Mutating a nanobody against the glucocorticoid receptor

The target was the ligand-binding domain of the Callithrix jacchus glucocorticoid receptor: TLPQLTPTLVSLLEVIEPEVLYAGYDSTVPDSTWRIMTTLNMLGGRQVIAAVKWAKAIPGFRNLHLDDQMTLLQYSWMFLMAFALGWRSYRQASSNLLCFAPDLIINEQRMTLPCMYDQCKHMLYVSSELHRLQVSYEEYLCMKTLLLLSSVPKDGLKSQELFDEIRMTYIKELGKAIVKREGNSSQNWQRFYQLTKLLDSMHEVVENLLNYCFQTFLDKTMSIEFPEMLAEIIT

The starting nanobody, numbered sequentially along its chain, was: EVQLVESGGGLVQPGGSLTLSCAASGFTFSLYIMAWYRQAPGKKRELVAFISYTDSIWYMDSVKGRFTISRDNAKNSVYLQMNSLRAEDTAVYYCAAVNFLLGQISWGQGTLVTVSS

Co-folded model of the target and the binder:
Amino acid sequence: TLPQLTPTLVSLLEVIEPEVLYAGYDSTVPDSTWRIMTTLNMLGGRQVIAAVKWAKAIPGFRNLHLDDQMTLLQYSWMFLMAFALGWRSYRQASSNLLCFAPDLIINEQRMTLPCMYDQCKHMLYVSSELHRLQVSYEEYLCMKTLLLLSSVPKDGLKSQELFDEIRMTYIKELGKAIVKREGNSSQNWQRFYQLTKLLDSMHEVVENLLNYCFQTFLDKTMSIEFPEMLAEIIT
Amino acid sequence: EVQLVESGGGLVQPGGSLTLSCAASGFTFSLYIMAWYRQAPGKKRELVAFISYTDSIWYMDSVKGRFTISRDNAKNSVYLQMNSLRAEDTAVYYCAAVNFLLGQISWGQGTLVTVSS
Repeated sequence: TLPQLTPTLVSLLEVIEPEVLYAGYDSTVPDSTWRIMTTLNMLGGRQVIAAVKWAKAIPGFRNLHLDDQMTLLQYSWMFLMAFALGWRSYRQASSNLLCFAPDLIINEQRMTLPCMYDQCKHMLYVSSELHRLQVSYEEYLCMKTLLLLSSVPKDGLKSQELFDEIRMTYIKELGKAIVKREGNSSQNWQRFYQLTKLLDSMHEVVENLLNYCFQTFLDKTMSIEFPEMLAEIIT
Repeated sequence: EVQLVESGGGLVQPGGSLTLSCAASGFTFSLYIMAWYRQAPGKKRELVAFISYTDSIWYMDSVKGRFTISRDNAKNSVYLQMNSLRAEDTAVYYCAAVNFLLGQISWGQGTLVTVSS
């Protein structure tokens, strides 16, 4: 039978996926920790802006109370960036490299720079798990959307009922992506479990990264570059 | 506007205990990192502990095991339980509210803790 011409939910997620940003890193100048970290900080700010624009385009997200939108983004932005970094790194290379941008890849040499490994080691876990599980692009898109929806404060959300409905919709979409990749089989439940375990493991990965970033910011050793634009984009 | 009011400071003997409180208003408390800093006379202000909006906790090495930070989002308050106090803990303690995404830190007025015999 002819399929209905209405776009699938995962196809909408594909259309809204942000373009990969370039760091603007000048490779003709010798590397230094300061140059790389400054460039990564600026790139990160631009990536958060892109993530906010992406979230606002997700079907259902803008229907949540504005405070809920801000809350979910506040809780999830590091999850989103780490997961996307893991995906880019997995698709570009299967080795211990981190592709922050096409023009700024943290290879073995750069990993030896002071503090570089400490910041990067948790993110390497994500790419290695995506590789181990051979995650498909549609699975990735659904999983990333679920990360936006994965951390809710203890007090709940103002639009909690709508949030639960949206989250269930994307859980079902992940299930469809699994079936599309694997076909119909009894093993689909096992894969769903494996992928959700990866999502659960992101809490430990991100907690370490966030605490490091919080400590360095609070000790005034690193600036965050995106404050004014986040508020404007959300409103 | 962000307002932070510390209380609970005072004079205490070595080995004693104090509980610092910080009452917050003027912002969505649950979205902020809450922190305690301290500044001894002639010293730089230093981070003592923080508790994030996801309830992740960090302590400086010299206070681990002796100090406990906690928050109560229903009361818009953060606390620092200080046990086994030492003379080196003498400082003005400041509550801070941090909006990490906006890169903004707001400060309380400070409360003096003096540890002496």

All structures and binding outcomes here were predicted by computation, and none was tested experimentally.

1. The first candidate carried Y53F and S56G in the binder's CDR2 and I105A in CDR3. The starting design had no reliable pose, so the old residues had no assignable contacts. Once these mutations were made, the predicted interaction with the target was undermined. Each removed a hydroxyl group or nonpolar bulk, but the candidate could not be placed reliably either, and no contact explained the decline. The starting design remained the current lead.

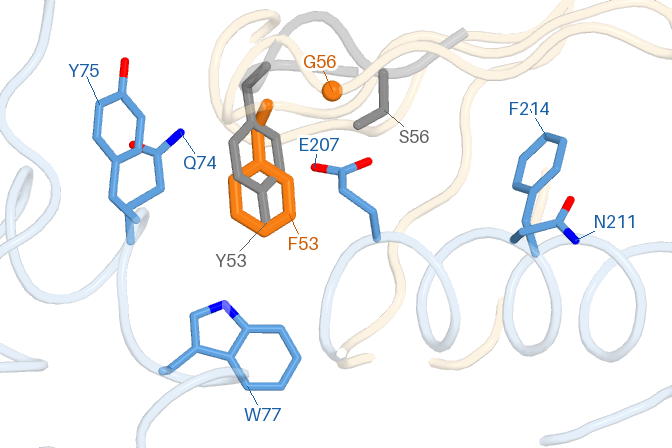
Y53F and S56G are shown with target Gln74, Tyr75, Trp77, Glu207, Asn211 and Phe214, with old side chains gray, new ones orange and target residues blue. Here and below, any dashes link polar atoms that lie close in one sampled model; the text follows the consensus of the predictions, so the two can differ.

2. S30R replaced a small CDR1 serine, whose contacts were likewise unknown, with a long, positively charged arginine. Incorporating it was predicted to boost affinity. The binder now took a credible pose in which Arg30 hydrogen-bonded to target Thr71, suggesting that the longer side chain supplied a polar anchor on that helix. This candidate became the current lead.

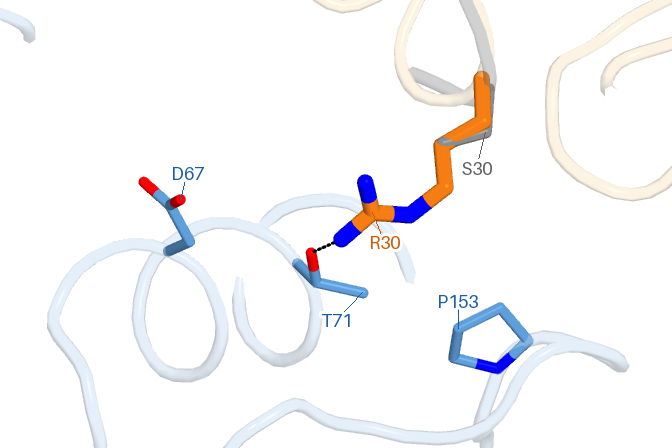
S30R is shown with target Asp67, Thr71 and Pro153.

3. T54N altered a CDR2 threonine that made no consistent contact with the target. Once it was introduced, the modelled interaction weakened, and the mutation was dropped. The pose became uncertain, leaving no contacts to explain the loss. Asparagine and threonine prefer different backbone conformations, so the loop's shape may have changed.

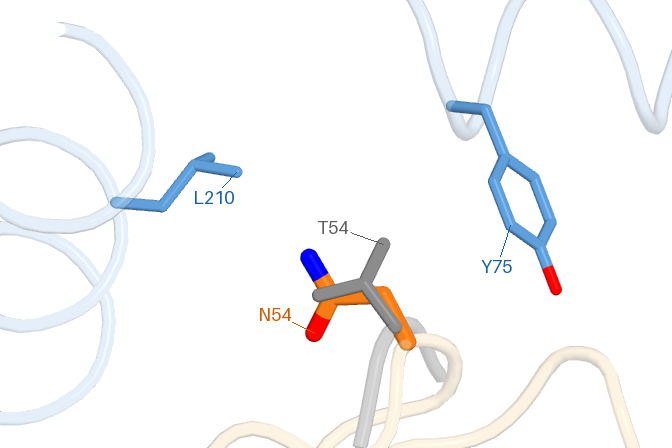
T54N is shown with target Tyr75 and Leu210.

4. This candidate combined S52D, T54N and I105Y. In the current lead, Ser52 lay against target Phe214, Ile105 lay against target Phe217, and Thr54 had no regular partner. For this combination, predicted binding was far lower, and it was discarded. No dependable pose remained. A charged aspartate beside an aromatic face could have been costly, but T54N had already been unfavorable alone, and the effects could not be separated.

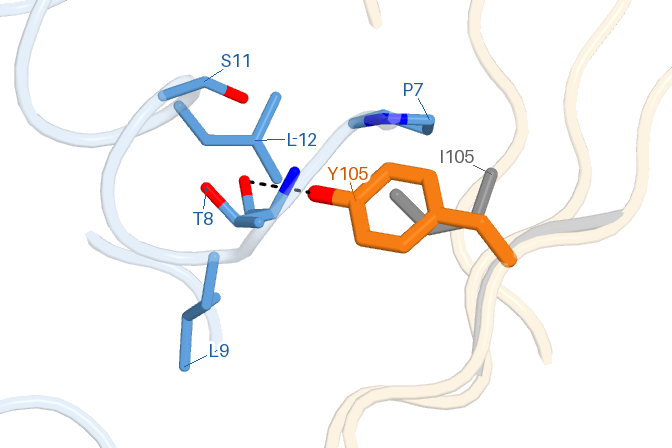
I105Y is shown with target Pro7, Thr8, Leu9, Ser11 and Leu12, with the old binder overlaid on the new pose.

5. Y53F, D55G and I105R came next. Binder Tyr53 had touched target Gln74, Tyr75 and Phe214 and hydrogen-bonded to Trp77 and the Gln74 backbone. Asp55 had formed a salt bridge with target Lys154, and Ile105 had met target Phe217. In brief, the prediction was far worse, and the current lead stood. The candidate could not be positioned with confidence, perhaps because it gave up polar groups while bringing charge to a nonpolar contact.

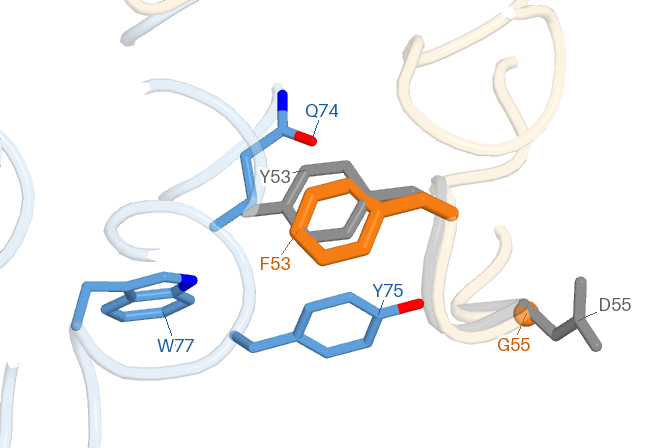
Y53F and D55G are shown with target Gln74, Tyr75 and Trp77, with the old binder overlaid on the new pose.

6. Y53F was then joined by T54G and Q104E. Of the old residues, only Tyr53 had engaged the target consistently, through its ring contacts and its hydrogen bonds to Gln74 and Trp77. In silico, the set lowered affinity sharply and was rejected. Again no trustworthy pose emerged. Loss of the tyrosine hydroxyl was a possible cause, but so were a more flexible CDR2 and a new charge in CDR3.

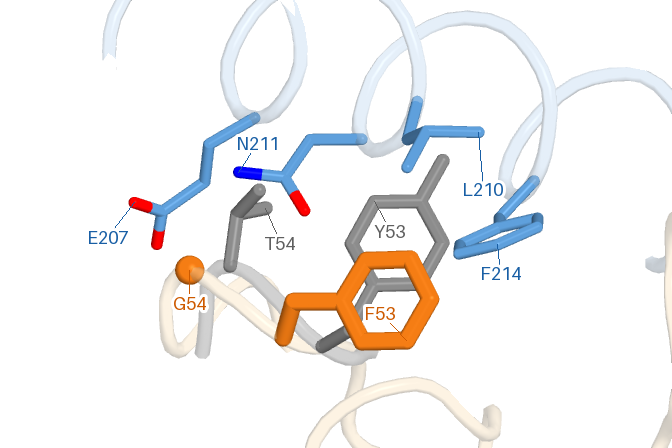
Y53F and T54G are shown with target Glu207, Leu210, Asn211 and Phe214, with the old binder overlaid on the new pose.

7. R30S restored the original serine, alongside T54F and V98A. Arg30 had hydrogen-bonded to target Thr71, Thr54 had lacked a stable contact, and Val98 in CDR3 had touched target Phe217 and Leu218. Once these mutations were made, the predicted interaction was greatly strengthened. Ser30 formed a backbone hydrogen bond with target Tyr75, Phe54 reached target Phe79, Ala98 sat against target Phe214, and Leu31 gained contact with target Gln74. The added ring and the smaller residue at 98 plausibly allowed a closer fit, although no mutation could be credited alone. All three were carried forward in the current lead.

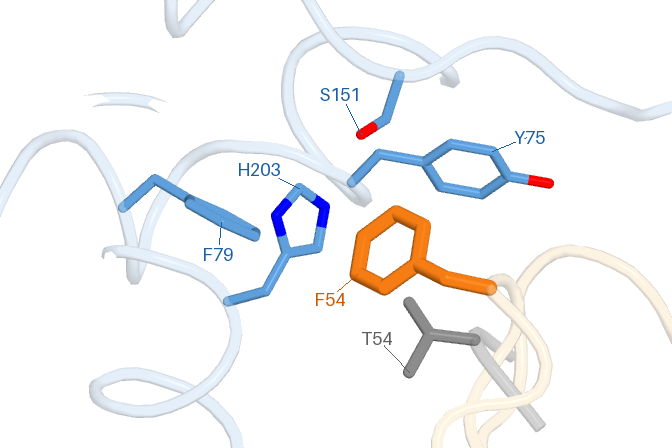
T54F is shown with target Tyr75, Phe79, Ser151 and His203.

8. L31W enlarged a CDR1 leucine that rested against target Thr71 and Gln74. Incorporating it was predicted to leave affinity about the same. Trp31 kept those contacts, reached target Met70 and hydrogen-bonded to Thr71. The additions brought no clear benefit, possibly because a hydrogen bond on a polar surface merely replaces one to water. Leucine was retained.

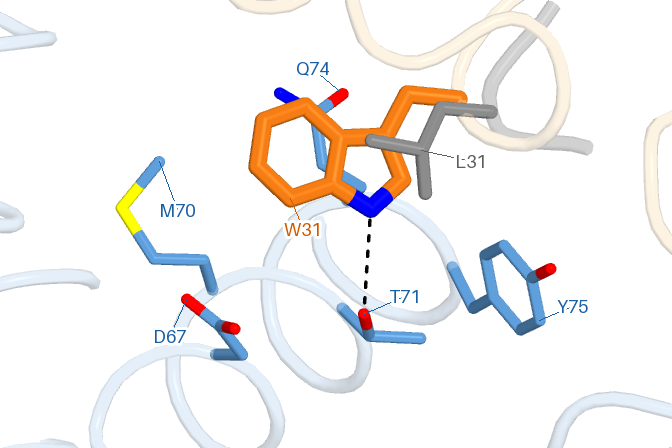
L31W is shown with target Asp67, Met70, Thr71, Gln74 and Tyr75.

9. Y53N removed the CDR2 tyrosine that now leaned on target Tyr75 and hydrogen-bonded to the Gln74 backbone. Once it was introduced, the computed interaction persisted almost unaltered. Asn53 only grazed target Gln74, Tyr75, Pro153 and Lys154. However, binder Phe54 gained contact with target Val152 and Pro153, while Leu31 exchanged target Gln74 for Met70, so neighbors may have compensated for the missing ring. The current lead was kept.

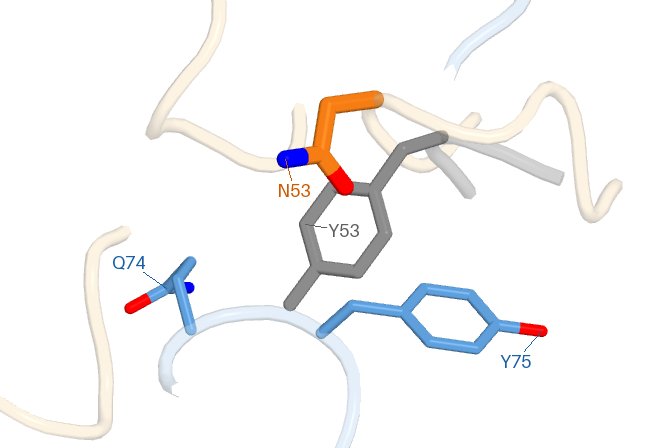
Y53N is shown with target Gln74 and Tyr75.

10. F54T, S56G and I105R were made together. Phe54 had touched target Phe79, Ser56 had hydrogen-bonded to target Glu207, and Ile105 had rested on target Phe217. For this set, modelled binding was lower, and it was not adopted. Thr54 found no lasting partner, and Gly56 only brushed target Asn211. Arg105 hydrogen-bonded to the backbones of target Phe217 and Leu218 but lay near the similarly charged Lys220. Elsewhere, some packing was gained, while the Asp55 salt bridge and the contact of Leu101 with target Leu230 disappeared. Lost aromatic contact and charge repulsion probably contributed to the decline.

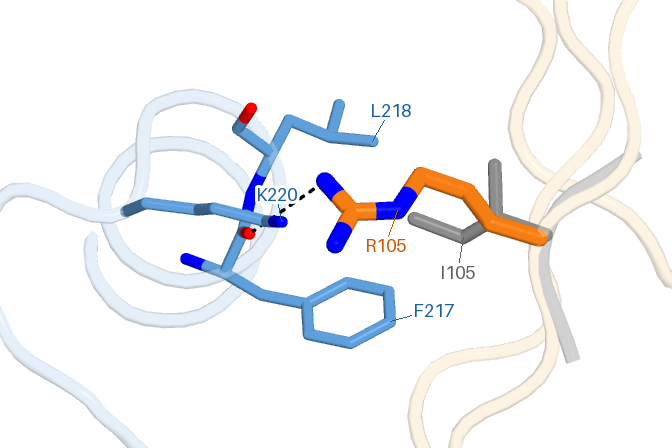
I105R is shown with target Phe217, Leu218 and Lys220, with the old binder overlaid on the new pose.

11. This candidate carried L31R, F54Q and, in CDR3, L101Y. Leu31 had contacted target Thr71 and Gln74, Phe54 had met target Phe79, and Leu101 had lain against target Gln74, Trp77 and Leu230. In a word, the predicted effect was neutral. Arg31 kept only Gln74, whereas Tyr101 kept the leucine's partners and added target Val48. Gln54 lay against target Ser151 and Val152, hydrogen-bonding to the latter's backbone, while Tyr53 lost its hydrogen bond. Gains and losses apparently balanced, and the current lead was unchanged.

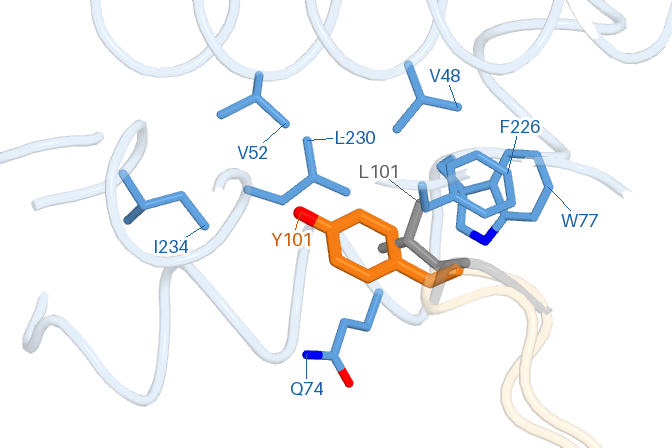
L101Y is shown with target Val48, Val52, Gln74, Trp77, Phe226, Leu230 and Ile234.

12. D55G, alone this time, removed the CDR2 aspartate paired with target Lys154. In silico, affinity was essentially unaltered. Gly55 made no persistent contact, but framework Lys44 formed a salt bridge with target Asp219, and binder Trp58 and Leu101 gained target Glu207 and Phe226, respectively. The original bridge was presumably either worth little or offset by these gains. Aspartate stayed.

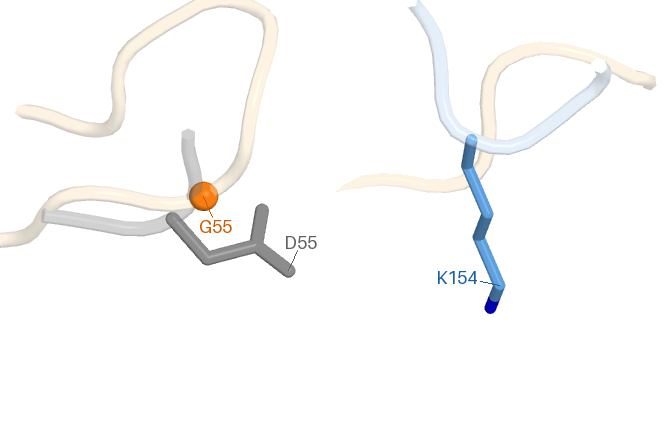
D55G is shown with target Lys154.

13. F50W and F54V in CDR2 were combined with N99S in CDR3. Phe50 had covered target Leu210, Asn211 and Phe214, Phe54 had touched target Phe79, and Asn99 had hydrogen-bonded to target Gln74. Once these mutations were made, the predicted interaction was severely undermined, and they were set aside. No reliable pose survived. Crowding at 50, shorter reach at 54 and a lost hydrogen bond at 99 were all plausible causes.

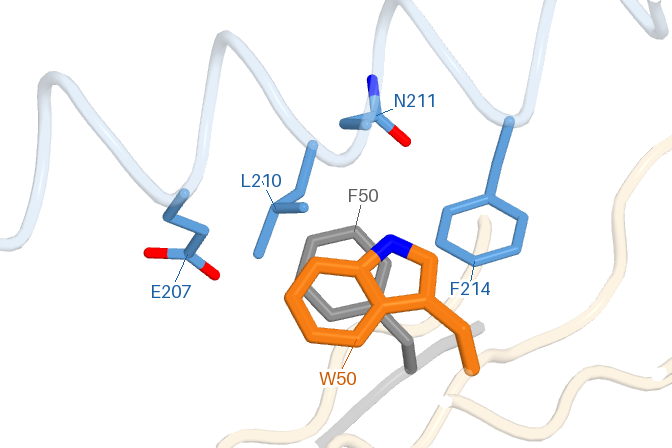
F50W is shown with target Glu207, Leu210, Asn211 and Phe214.

14. S52L put a branched, nonpolar side chain in place of a CDR2 serine that only skimmed target Leu210. Incorporating it was predicted to reduce affinity greatly, so serine was kept. The binder lost its defined placement, which the serine's faint contact did not explain. Leucine may have fitted poorly among the neighboring CDR2 residues that met the target.

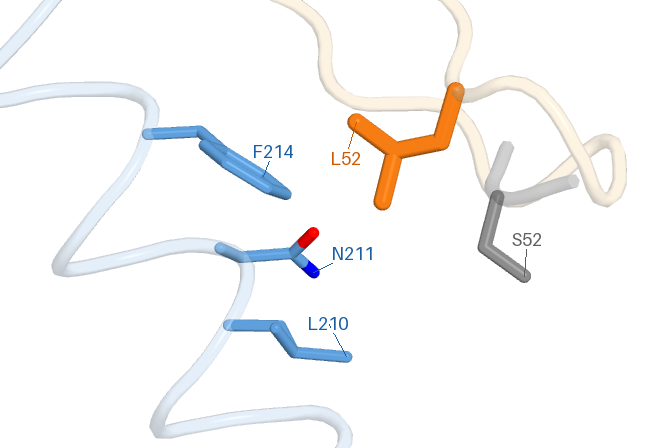
S52L is shown with target Leu210, Asn211 and Phe214.

15. S52N replaced the same serine, at the edge of target Leu210, with asparagine. Once it was introduced, the modelled interaction persisted much as before. Asn52 had no stable target contact. Binder Leu31 shifted from target Gln74 to Tyr75, Leu102 gained target Leu230, and the Asp55 salt bridge was lost. Since asparagine approaches leucine in size, polarity or shape probably mattered more here than bulk alone. The current lead stood.

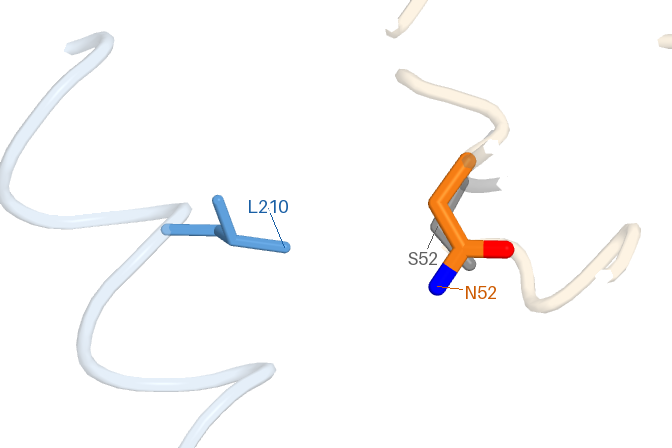
S52N is shown with target Leu210.

16. F54W enlarged the CDR2 ring that touched target Phe79. For this mutation, predicted binding was higher. Trp54 retained Phe79 and also reached target His203, Val206 and Leu210. The broader indole ring appeared to fill a largely nonpolar recess between helices more completely than phenylalanine had. This candidate became the current lead.

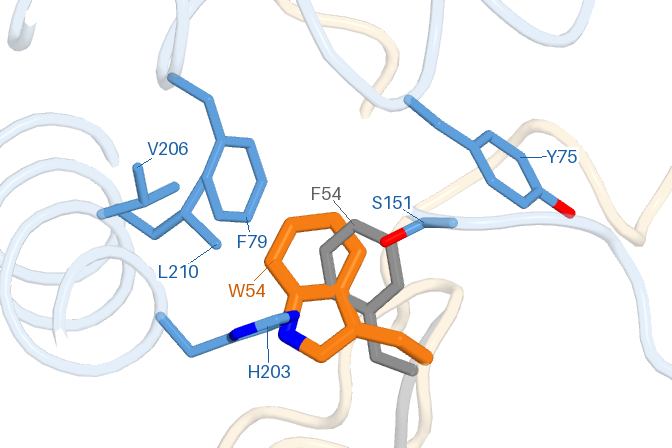
F54W is shown with target Tyr75, Phe79, Ser151, His203, Val206 and Leu210.

17. A98F placed an aromatic ring where the CDR3 alanine sat against target Phe214. Summed up briefly, the prediction was much worse. Phe98 touched target Phe214 and Phe217, and binder Leu101 and Leu102 gained target Ile234 and Ala231, respectively. However, binder Ala35 and Tyr37 lost Phe214, and Arg45 lost target Leu218. The ring probably propped the helix away from the body of the nanobody, so its new contacts came at the expense of better ones. Alanine was retained.

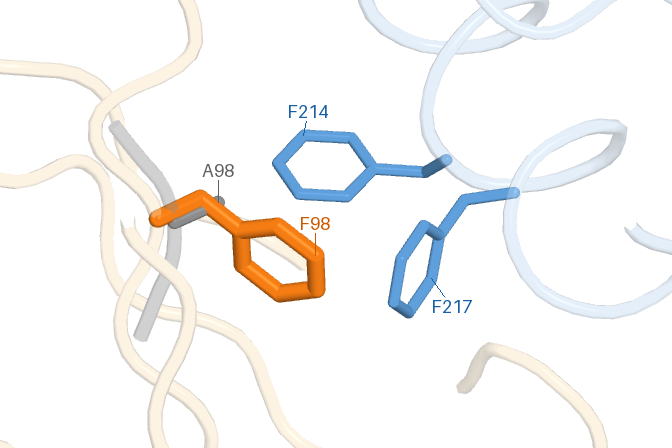
A98F is shown with target Phe214 and Phe217.

18. L31Y substituted tyrosine for the CDR1 leucine, which now touched target Thr71. In silico, it left affinity about where it was. Tyr31 hydrogen-bonded to Thr71 and lay against it and Gln74. Binder Phe100 gained target Trp77 and Phe217, while framework Trp107 lost Phe217 and Leu218. Contact seemed to have been redistributed without net benefit, and the mutation was not kept.

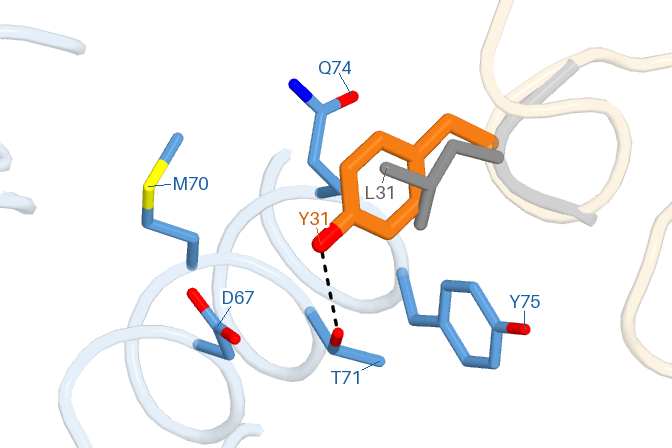
L31Y is shown with target Asp67, Met70, Thr71, Gln74 and Tyr75.

The best design overall was candidate 16, which differed from the start only by T54W and V98A. It had a confidently modelled interface and was predicted to bind far better than the starting nanobody.

Its sequence was: EVQLVESGGGLVQPGGSLTLSCAASGFTFSLYIMAWYRQAPGKKRELVAFISYWDSIWYMDSVKGRFTISRDNAKNSVYLQMNSLRAEDTAVYYCAAANFLLGQISWGQGTLVTVSS

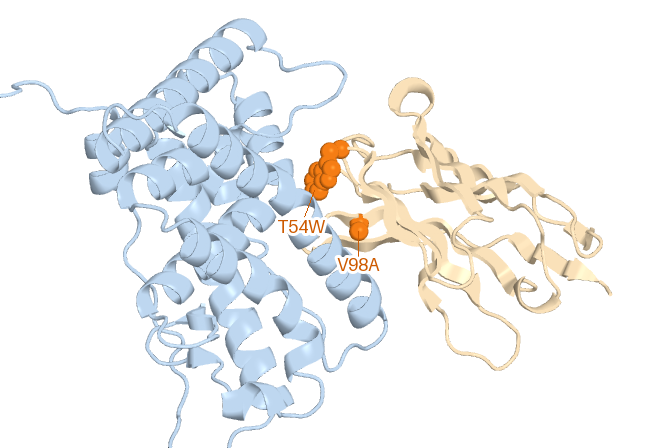
The whole final complex is shown with the target pale blue, the binder pale orange and the side chains that differ from the start as orange spheres.

The predictions favored a binder that covered the target's helical surface at Leu210, Phe214, Phe217 and Leu218 with mostly nonpolar side chains. Binder Ile33, Ala35, Phe50, Ala98, Phe100 and Ile105 did this together with framework Tyr37, Arg45, Leu47 and Trp107. Around target Gln74, binder Tyr53 and Leu101 supplied packing and Asn99 a hydrogen bond, while Ser56 and Trp58 engaged target Glu207.

The clearest predicted preferences were for a large aromatic residue at binder position 54, where tryptophan spanned target Phe79 to Leu210, and a small residue at 98, which appeared to leave room for target Phe214. Position 52 suited a compact polar residue, either serine or asparagine. Position 31 accepted larger rings without gain, and Y53N and D55G were each tolerated.

The predictions argued against leucine at 52, phenylalanine at 98 and asparagine at 54, although glutamine at 54 was tolerated in combination. Candidates that carried Y53F or replaced Phe50, Ser56, Asn99 or Ile105 also fared poorly, but those mutations always came with others, so the case for preserving each of these residues was less certain.